# An antibody Fv against a DUF1854 protein

Let's begin with a tryptophan. It sits on a strand of our target, a DUF1854 domain-containing protein from an Armatimonadota bacterium, with arginines close by in the sequence. That gives an antibody a broad aromatic ring to lean on, in the company of positive charges.

Here is the target: MGVKDSTGLLKAFDPHRLRIWRDSFGDLQLETVEPDGERKRYERVYPSRAYPLTAPAEFISFFDPDDNFVGMLASLDDVDAATRRLLEEEFDRRYFVVRITAVQSLRVNAGIISWRVETDRGPRTFEVRDRDDIRTEPPARLIIKDVDGNRYEVPDHTRLDRVSRELLEQLL

And here is the starting Fv: VH: EVKLLESGGGLVQPGGSLKLSCAASGFTFSDDWMNWVRQAPGKGLEWIGEIIQDSSNTNYTPSLKDKFIISRDNAKNTLYLQMIKVRSEDTALYYCVRMIFQLFMLSSWGQGTLVTVSA VL: QAVVTQESALTTSPGETVTLTCRSSTGADINEFFVNWVQEKPDHLFTGLIGGNNYRNPGVPARFSGSLIGDKAALTITGAQTEDEAIYFCALEIDGLWVFGGGTKLTVL

The two are predicted to dock like this:
């Protein structure tokens, strides 16, 4: 998907009006100052390379959690080295997001939530520190962060099998 | 080497006006946000306000809004502070400060220019 | 109205590690990305030390580092030197406004 071809309108960020950082949950936050002086903050954004093989540092698009286009950077060369490193780390993290396809068990012991799940990369077992590391995003997406910092996604928990939904209902 | 040199300070009577200048060199002035900060005698630092790189927006400490006007001339690499209807509590050292917005960084400070408001 | 609080004074010795702290009165979450540390030496010589993401300004010695300790931002000087005797200001960007702490006078004896 090329940013130039999306809606016929190009939303290019001015890098001198742009800030990108990680919140305490490890998600990227993006703030820009519009020409009228309004500060706009976009929460939990993710970057995407338009040409990952041939031009990996060019045309970096940003999306919100609902996959709406937020804006783009023409080049990673336009931002400082710390911001570039942050974005490159996020590219690496995004390639390791594991999609949960079924929940087999959820057990609470001493406040820790033990998850046993099926994923698009095979079965996994992990621990979640507390409910603050489980984020629900409209309409029904779950993002889970384990105690080791690994991230898991349920795109729509209402479309899981009945057992999975019943287990999550007891927790959610 | 980044240099910020304030000028235009001096003695001014209450109710008067004064315009301070800050000459910038050693960096691409038009890429960065600029700020004014002051320090009254025996007091801490007080942020006055900022101006974005192309002057399209300014922002001020709310209690100082309408007392100060920040402007810049990128062709001259110069930042300005217009002071309006000054009062004795405006006596302070006034500092020009470079901010690199991407880094959340108040990176470089001038030596300050002294404004004394005295009847 | 946000108030930024710092220790008024600290004393250390050459070679010791010292930590200065900074907190906001509204301080639900100090995020190190919004914290700046600024050094004042005589006579009113100000230098930016640490910016967002704990970015160390070029030319600032590696012994200076920023971090979070509990609900506070922290500036740590690992192996303090006599030339580190100065006043250290914390600055927080809160809702687009910069707010300075009162400054910490560090004495190195």
């Amino acid at each position: 998907m090329g940013v130039k071809d999306s809606t016929g309108l190009l939303k290019a960020f001015d890098p001198h009006r742009l800030r990108i950082w990680r919140d305490s949950f490890g998600d990227l936050q993006l703030e820009t100052v519009e020409p009228d002086g309004e500060r706009k903050r976009y929460e939990r954004v993710y970057p995407s390379r338009a040409y990952p093989l041939t031009a990996p540092a060019e045309f970096i698009s940003f999306f919100d959690p609902d996959d709406n286009f937020v804006g783009m950077l023409a080049s990673l060369d336009d931002v400082d080295a710390a911001t570039r490193r942050l974005l490159e780390e996020e590219f690496d993290r995004r390639y390791f997001v594991v999609r949960i396809t079924a929940v087999q068990s959820l057990r609470v012991n001493a406040g820790i939530i033990s998850w046993r799940v099926e994923t698009d990369r095979g079965p996994r077992t992990f621990e979640v520190r507390d409910r603050d590391d489980i984020r629900t995003e409209p309409p029904a997406r779950l993002i889970i962060k384990d105690v080791d910092g690994n991230r898991y996604e349920v795109p729509d928990h209402t479309r899981l099998d009945r057992v999975s939904r019943e287990l999550l209902e007891q927790l959610l | 080497e980044v240099k910020l040199l304030e000028s235009g300070g001096g003695l001014v009577q209450p109710g008067g006006s004064l315009k301070l200048s800050c000459a910038a060199s050693g960096f691409t002035f038009s890429d960065d946000w600029m700020n004014w900060v002051r320090q009254a005698p025996g007091k801490g630092l007080e942020w006055i306000g900022e101006i974005i790189q192309d002057s399209s927006n300014t922002n001020y400490t709310p209690s100082l809004k309408d007392k100060f006007i920040i402007s810049r001339d990128n062709a001259k690499n110069t930042l300005y502070l217009q002071m309006i209807k000054v009062r004795s509590e405006d006596t302070a050292l006034y500092y020009c400060v470079r901010m690199i917005f991407q880094l959340f960084m108040l990176s470089s400070w001038g030596q300050g220019t002294l404004v004394t408001v005295s009847a | 109205q946000a108030v930024v609080t710092q220790e008024s004074a600290l004393t250390t010795s050459p070679g010791e590690t010292v930590t200065l702290t900074c907190r906001s009165s509204t301080g639900a979450d100090i995020n190190e990305f919004f914290v700046n540390w600024v050094q004042e030496k005589p006579d009113h010589l100000f230098t930016g030390l640490i910016g967002g993401n704990n970015y160390r300004n070029p030319g600032v010695p590696a012994r200076f580092s920023g971090s979070l300790i509990g609900d506070k931002a922290a500036l740590t000087i690992t192996g303090a030197q006599t030339e580190d005797e100065a006043i250290y200001f914390c600055a927080l960007e809160i809702d687009g406004l910069w707010v300075f702490g009162g400054g910490t006078k560090l004495t190195v004896l």

Every structure here is computed, and whatever we say about binding comes from calculated assessments of the interface, with no experiment behind it. Antibody residues are marked VH or VL and numbered sequentially along each chain, outside any antibody scheme. Residues without a chain label belong to the target.

Our tryptophan is Trp21. In the starting model, VH Phe104, VL Phe33 and VL Phe34 gather around it. VH Phe101 lies along the stretch from Arg17 to Arg19, while acidic antibody side chains pair with Arg17, Arg19 and Arg39. Each mutant is built on the running best and compared with it, beginning with this design.

## CDR-H3 along the Arg19 strand

We first take VH Phe101Thr, which scores far below the starting design. The phenylalanine rests against Arg17, Leu18, Arg19 and Val33, and its backbone hydrogen-bonds to Arg19. With threonine, no pose is predicted with confidence. A flat ring can cover both a valine and the greasy stems of arginines, and a short, polar side chain probably leaves much of that surface bare. We keep the phenylalanine.

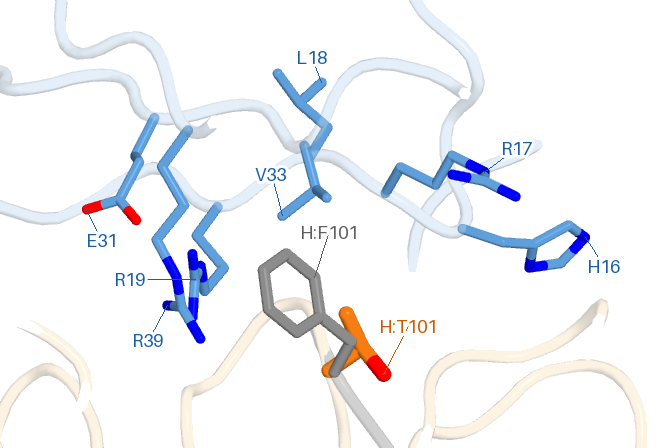
VH Phe101Thr, with the old side chain in gray, the new one in orange and target residues in blue, including Arg17, Leu18, Arg19 and Val33. In every panel, a dashed line is a polar contact in that particular model; the text counts only contacts that most of the models share.

Nearby in CDR-H3, VH Met99Trp also falls far below the starting design. Methionine only grazes Arg19, and the tryptophan mutant has no reliable pose to inspect. Perhaps the large, rigid indole crowds the base of the loop. A residue with little target contact may still have no room to grow, and the methionine stays.

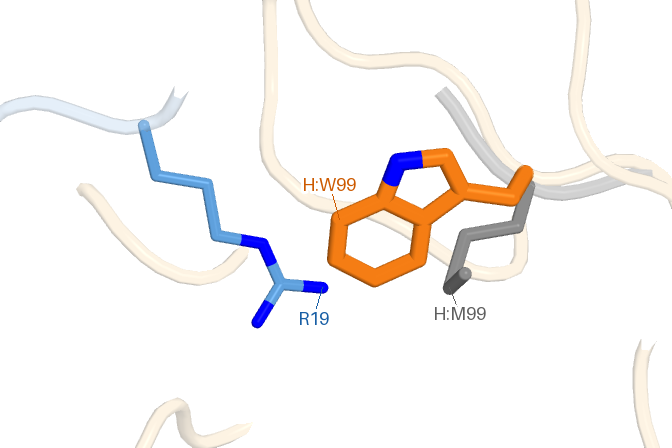
VH Met99Trp laid onto the earlier design's pose, beside Arg19.

## CDR-H2 and the light-chain loops

Next comes a charge reversal in CDR-H2, VH Asp54Arg, and it scores about level with the starting design. Aspartate forms a salt bridge with Arg17. The arginine forms one with Asp148 instead, in a different pose of the antibody. So the tie compares two ways of docking, and it does not show that a positive charge is comfortable beside Arg17. We stay with aspartate.

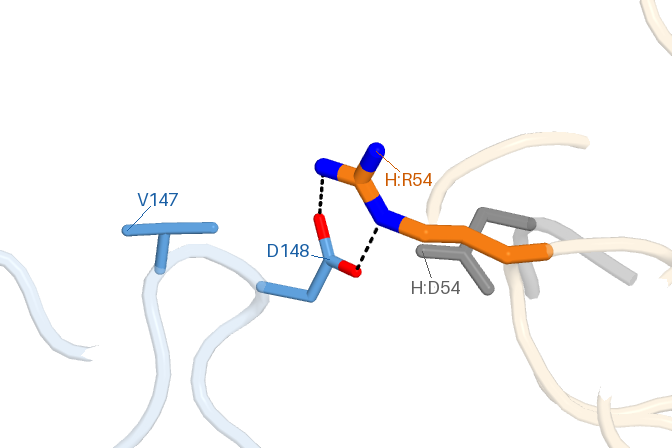
VH Asp54Arg near Val147 and Asp148, with the old binder laid onto the new pose.

VL Gly96Ser, in CDR-L3, scores above the starting design. Glycine and serine both just brush Arg39, and the differences appear in the other chain. VH Gln53 trades a hydrogen bond to Asp14 for one to the backbone of His16, and VH Asn57 gains one to the backbone of Gly37. Meanwhile VH Asp31 and VH Trp33 lose their hydrogen bonds to His16. Serine may restrain the loop and shift how the antibody sits, though the contacts give no clear explanation. This mutant becomes the running best.

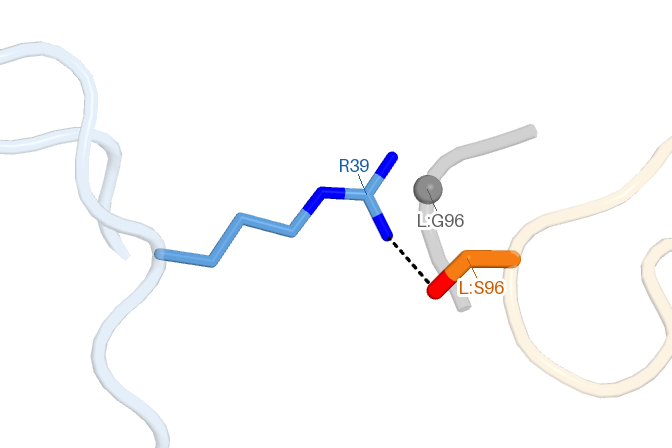
VL Gly96Ser next to Arg39.

Now two changes together, VH Ile52His and VH Phe104Trp. The pair scores far below the running best. Beforehand, the isoleucine lies against Gly37 and the phenylalanine against Arg19; afterwards, the complex cannot be placed confidently. One change brings a polar ring and the other a larger ring, so either might disturb a close fit. We cannot divide the blame, and neither is kept.

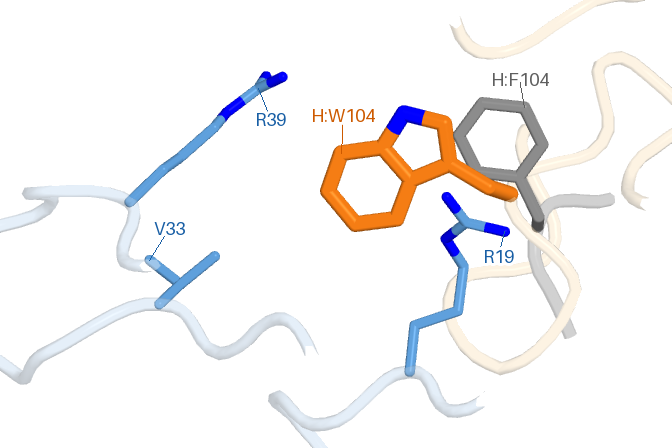
VH Phe104Trp, one of the two changes, with Arg19, Val33 and Arg39.

With VL Glu32Asp, in CDR-L1, the design moves above the running best. Neither acid makes a lasting contact with the target. But the neighbour, VL Asn31, gains a hydrogen bond to the backbone of Arg22, just past our tryptophan. Keeping the charge while shortening the side chain may let the loop settle against this strand. We carry the aspartate forward, along with VL Ser96.

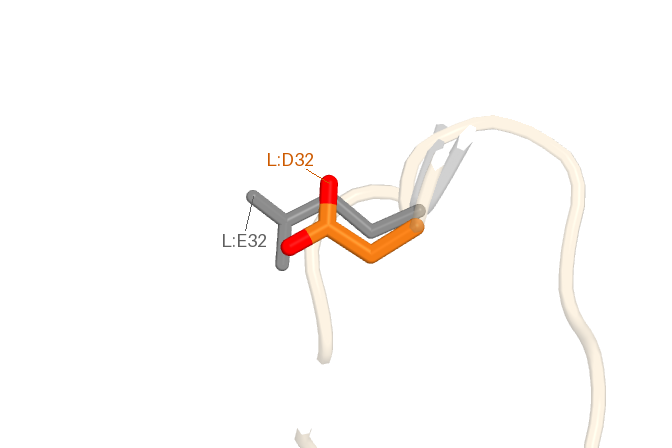
VL Glu32Asp, with no target residue close enough to be drawn.

## Around Asp80 and Arg17

Back in CDR-H3, VH Leu103Met scores much the same as the running best. Leucine and methionine both lie against Asp80, in a target loop just ahead of a helix. VL Tyr55 also comes to touch Asp80, while VL Glu93 loses its salt bridge to Arg19. The two side chains are similar in size and greasiness, and seem to do the same job. Leucine stays.

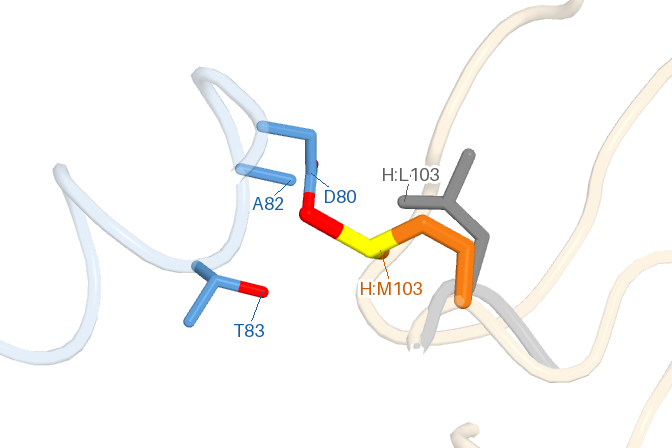
VH Leu103Met beside Asp80, Ala82 and Thr83.

What about VH Leu103Tyr together with VH Phe104Met? This mutant, too, is roughly even with the running best. Tyrosine takes over the contact with Asp80, but methionine only skims Arg19, where phenylalanine lay against both Arg19 and Trp21. VL Tyr55 picks up Ala82, and the bridge from VL Glu93 to Arg19 again disappears. Gains near the helix may offset losses on the strand. A ring at VH 104 is evidently dispensable in this combination, but we adopt neither change.

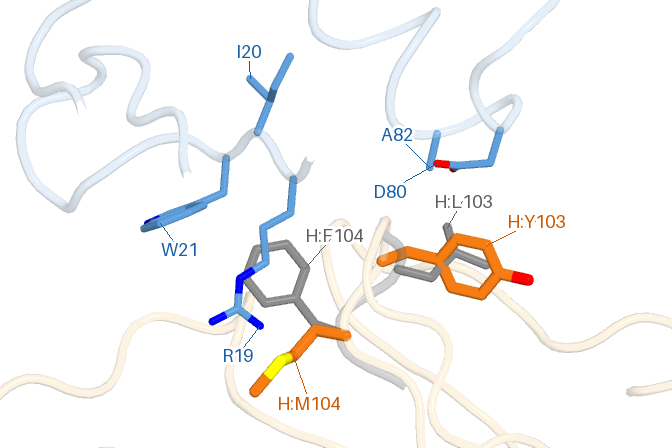
VH Leu103Tyr and VH Phe104Met, with Arg19, Ile20, Trp21, Asp80 and Ala82.

We return to CDR-H2 for VH Asp54Ser, which scores below the running best. The salt bridge to Arg17 gives way to a hydrogen bond with the backbone of Pro35. VH Ser56 also reaches Pro35 and Asp36, and VH Gln53 now leans on Arg17. However, VH Ile52 and VH Asn57 lose their hold on Gly37, and VL Glu93 its bridge to Arg39. In this pose, the new neutral contacts apparently fail to make up for the lost ones, charge pairs included. We keep the aspartate.

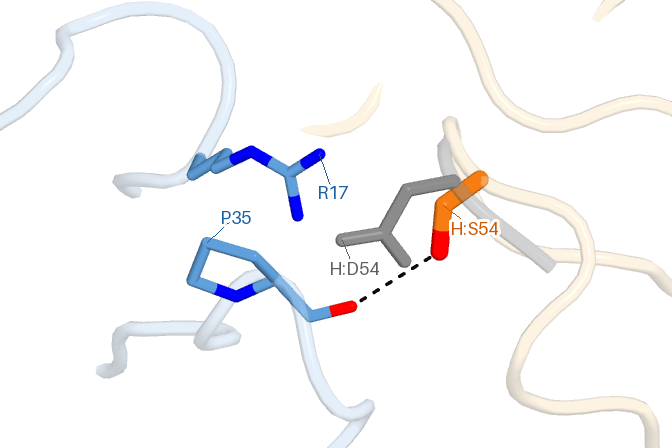
VH Asp54Ser with Arg17 and Pro35.

VH Phe101Arg lands far below the running best. The ring's contacts with Arg17, Leu18, Arg19 and Val33 are replaced by a prediction too uncertain to read. Arginine is long enough for the position, but it would bring a positive charge among the target's own arginines. Taken with the threonine mutant, this suggests that the spot wants a broad, nonpolar face. Phenylalanine remains.

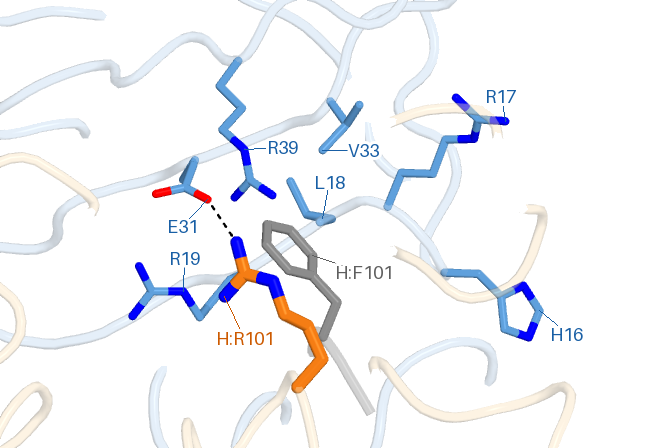
VH Phe101Arg among Arg17, Leu18, Arg19, Glu31, Val33 and Arg39.

Then we shorten two polar side chains at once, with VH Gln53Asn and VH Gln102Ser, and the mutant scores above the running best. In CDR-H2, glutamine's hydrogen bond to the His16 backbone is replaced by asparagine resting on Arg17. In CDR-H3, glutamine touches Val79 and Asp80 and hydrogen-bonds to Thr83 and the backbones of Pro15 and Asp80. Serine simply hydrogen-bonds to Asp80.

Elsewhere, VH Trp33 regains its bond to the His16 backbone, while VH Ile52 leaves Gly37, VH Phe101 leaves Val33, and VL Glu93 lets go of Arg39. Notice that a design can shed contacts and still improve. Shorter side chains may fit with less strain, but we cannot credit either change alone. Both go into the new running best.

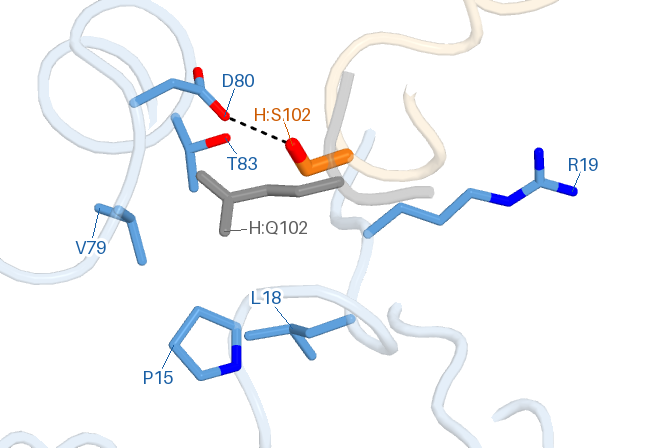
VH Gln102Ser, one of the two changes, with Pro15, Val79, Asp80 and Thr83.

## From His16 to Arg39

In CDR-H1, VH Trp33Phe scores on a par with the running best. Tryptophan hydrogen-bonds to the His16 backbone and lies against Val33 and Arg39. Phenylalanine, lacking the indole NH, retains only Val33. In exchange, VH Phe101 recovers Val33, VL Glu93 bridges to Arg39 again, and VL Ser96 hydrogen-bonds to that same arginine. The neighbours seem to compensate, and we leave the tryptophan in place.

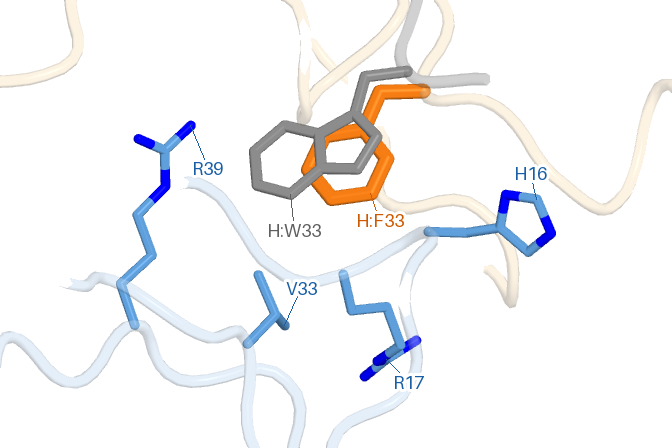
VH Trp33Phe with His16, Arg17, Val33 and Arg39.

In the same loop, VH Asp31Glu scores neither clearly above nor below the running best. Both acids rest against His16. The extra methylene finds no new partner, which suggests that the exact reach matters little here. Aspartate stays.

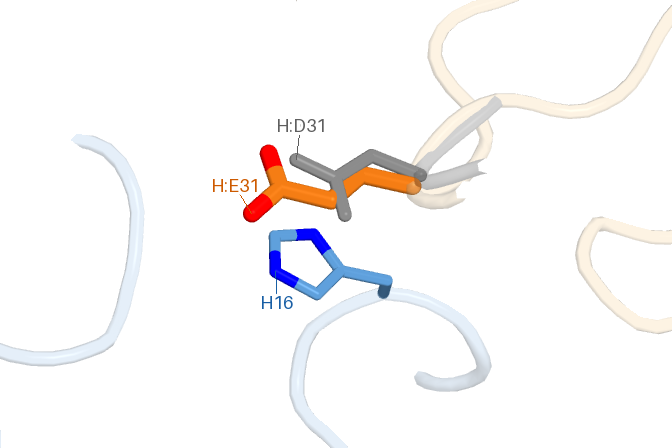
VH Asp31Glu beside His16.

VH Asn57Thr, in CDR-H2, likewise ends up about level. Asparagine hydrogen-bonds to the backbone of Gly37 and touches Arg39. Threonine preserves the hydrogen bond and gives up the arginine contact. Either small polar side chain appears adequate, and we continue with asparagine.

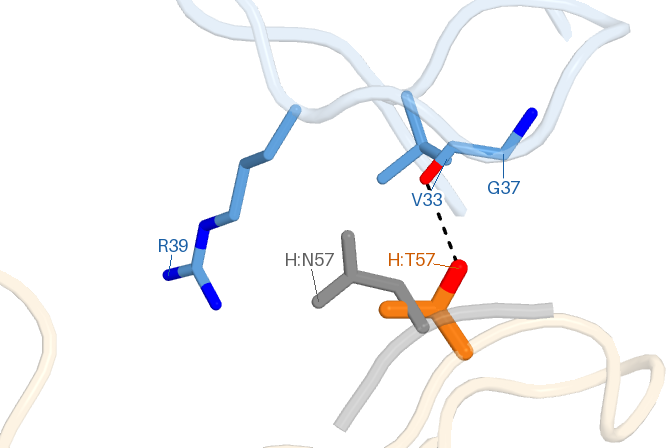
VH Asn57Thr near Val33, Gly37 and Arg39.

## Around Trp21

VL Phe33Ile, in CDR-L1, scores below the running best. Phenylalanine spans Trp21, Arg22 and the helix residue Leu86, whereas isoleucine reaches only Trp21. VL Asn31 also loses its hydrogen bond to the Arg22 backbone. New hydrogen bonds form from VH Asn53 to Asp14, from the VH Phe101 backbone to Arg19, and from VL Ser96 to Arg39, yet they seem not to repay the loss. Being hydrophobic is probably not enough where a side chain has to span strand and helix. We keep the ring.

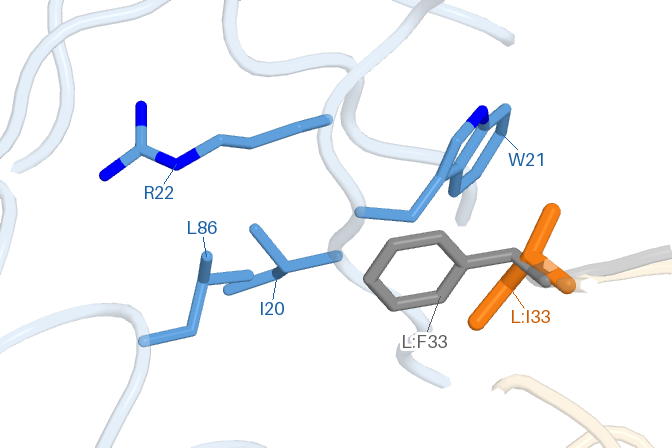
VL Phe33Ile with Ile20, Trp21, Arg22 and Leu86.

VH Phe104Tyr adds a single hydroxyl, and scores far below the running best. Phenylalanine fits against Arg19, Ile20 and Trp21. Tyrosine retains Arg19 and hydrogen-bonds to Arg39, but parts from the other two. VH Asp31 gains a hydrogen bond to His16, and VH Phe101 picks up His16 and Val33 while losing Glu31. VH Trp33 slips off Arg39, and VL Phe33 off Arg22.

Remember that methionine, in its double mutant, also gives up Trp21 without such a fall. The lost contact is therefore unlikely to be the whole story, and the longer, polar tip may be forcing the surroundings to rearrange. The change is dropped.

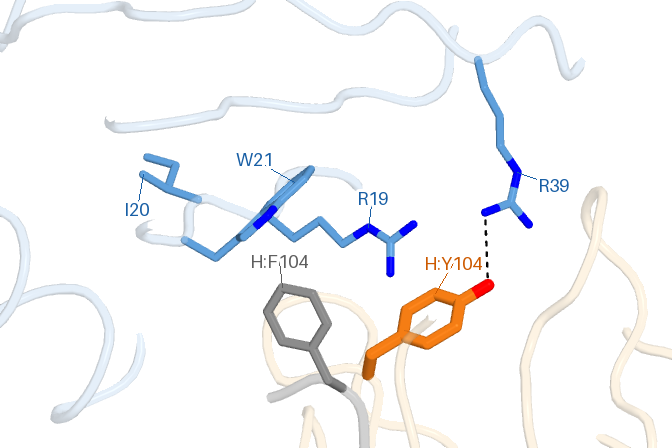
VH Phe104Tyr with Arg19, Ile20, Trp21 and Arg39.

## The whole interface

The best design overall carries VH Gln53Asn, VH Gln102Ser, VL Glu32Asp and VL Gly96Ser. It scores far above the starting design, and its interface is predicted with confidence.

Here is its sequence: VH: EVKLLESGGGLVQPGGSLKLSCAASGFTFSDDWMNWVRQAPGKGLEWIGEIINDSSNTNYTPSLKDKFIISRDNAKNTLYLQMIKVRSEDTALYYCVRMIFSLFMLSSWGQGTLVTVSA VL: QAVVTQESALTTSPGETVTLTCRSSTGADINDFFVNWVQEKPDHLFTGLIGGNNYRNPGVPARFSGSLIGDKAALTITGAQTEDEAIYFCALEIDSLWVFGGGTKLTVL

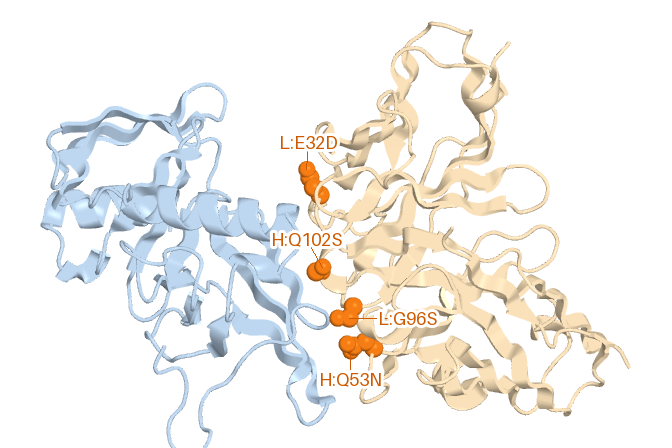
The whole final complex, with the target in pale blue, the binder in pale orange and the side chains that differ from the start as orange spheres.

So what does this target want? The predictions favor nonpolar rings over the stretch from Arg17 to Arg22: VH Phe101 across Arg17, Leu18 and Arg19, VH Phe104 against Arg19, Ile20 and Trp21, and VL Phe33 reaching from Trp21 to Leu86. VL Phe34 also covers Trp21, though no mutant tests it.

Around those rings, the model pairs acids with arginines: VH Asp54 with Arg17, VH Glu50 with Arg39, and VL Glu93 with Arg19. Only the first is probed directly, and the bridges from VL Glu93 come and go. The predictions also favor short polar side chains at the margins, namely VH Asn53 and VH Ser102 as a pair, and VL Asp32 and VL Ser96, which seem to act indirectly. There is latitude for conservative changes at VH 31, 33, 57 and 103.

Finally, they argue against a small polar or positively charged residue at VH 101, tryptophan at VH 99, tyrosine at VH 104, and the pairing of VH His52 with VH Trp104. Less strongly, they disfavor serine at VH 54 and isoleucine at VL 33. On this surface, the predictions favor keeping the central rings well seated over collecting extra hydrogen bonds.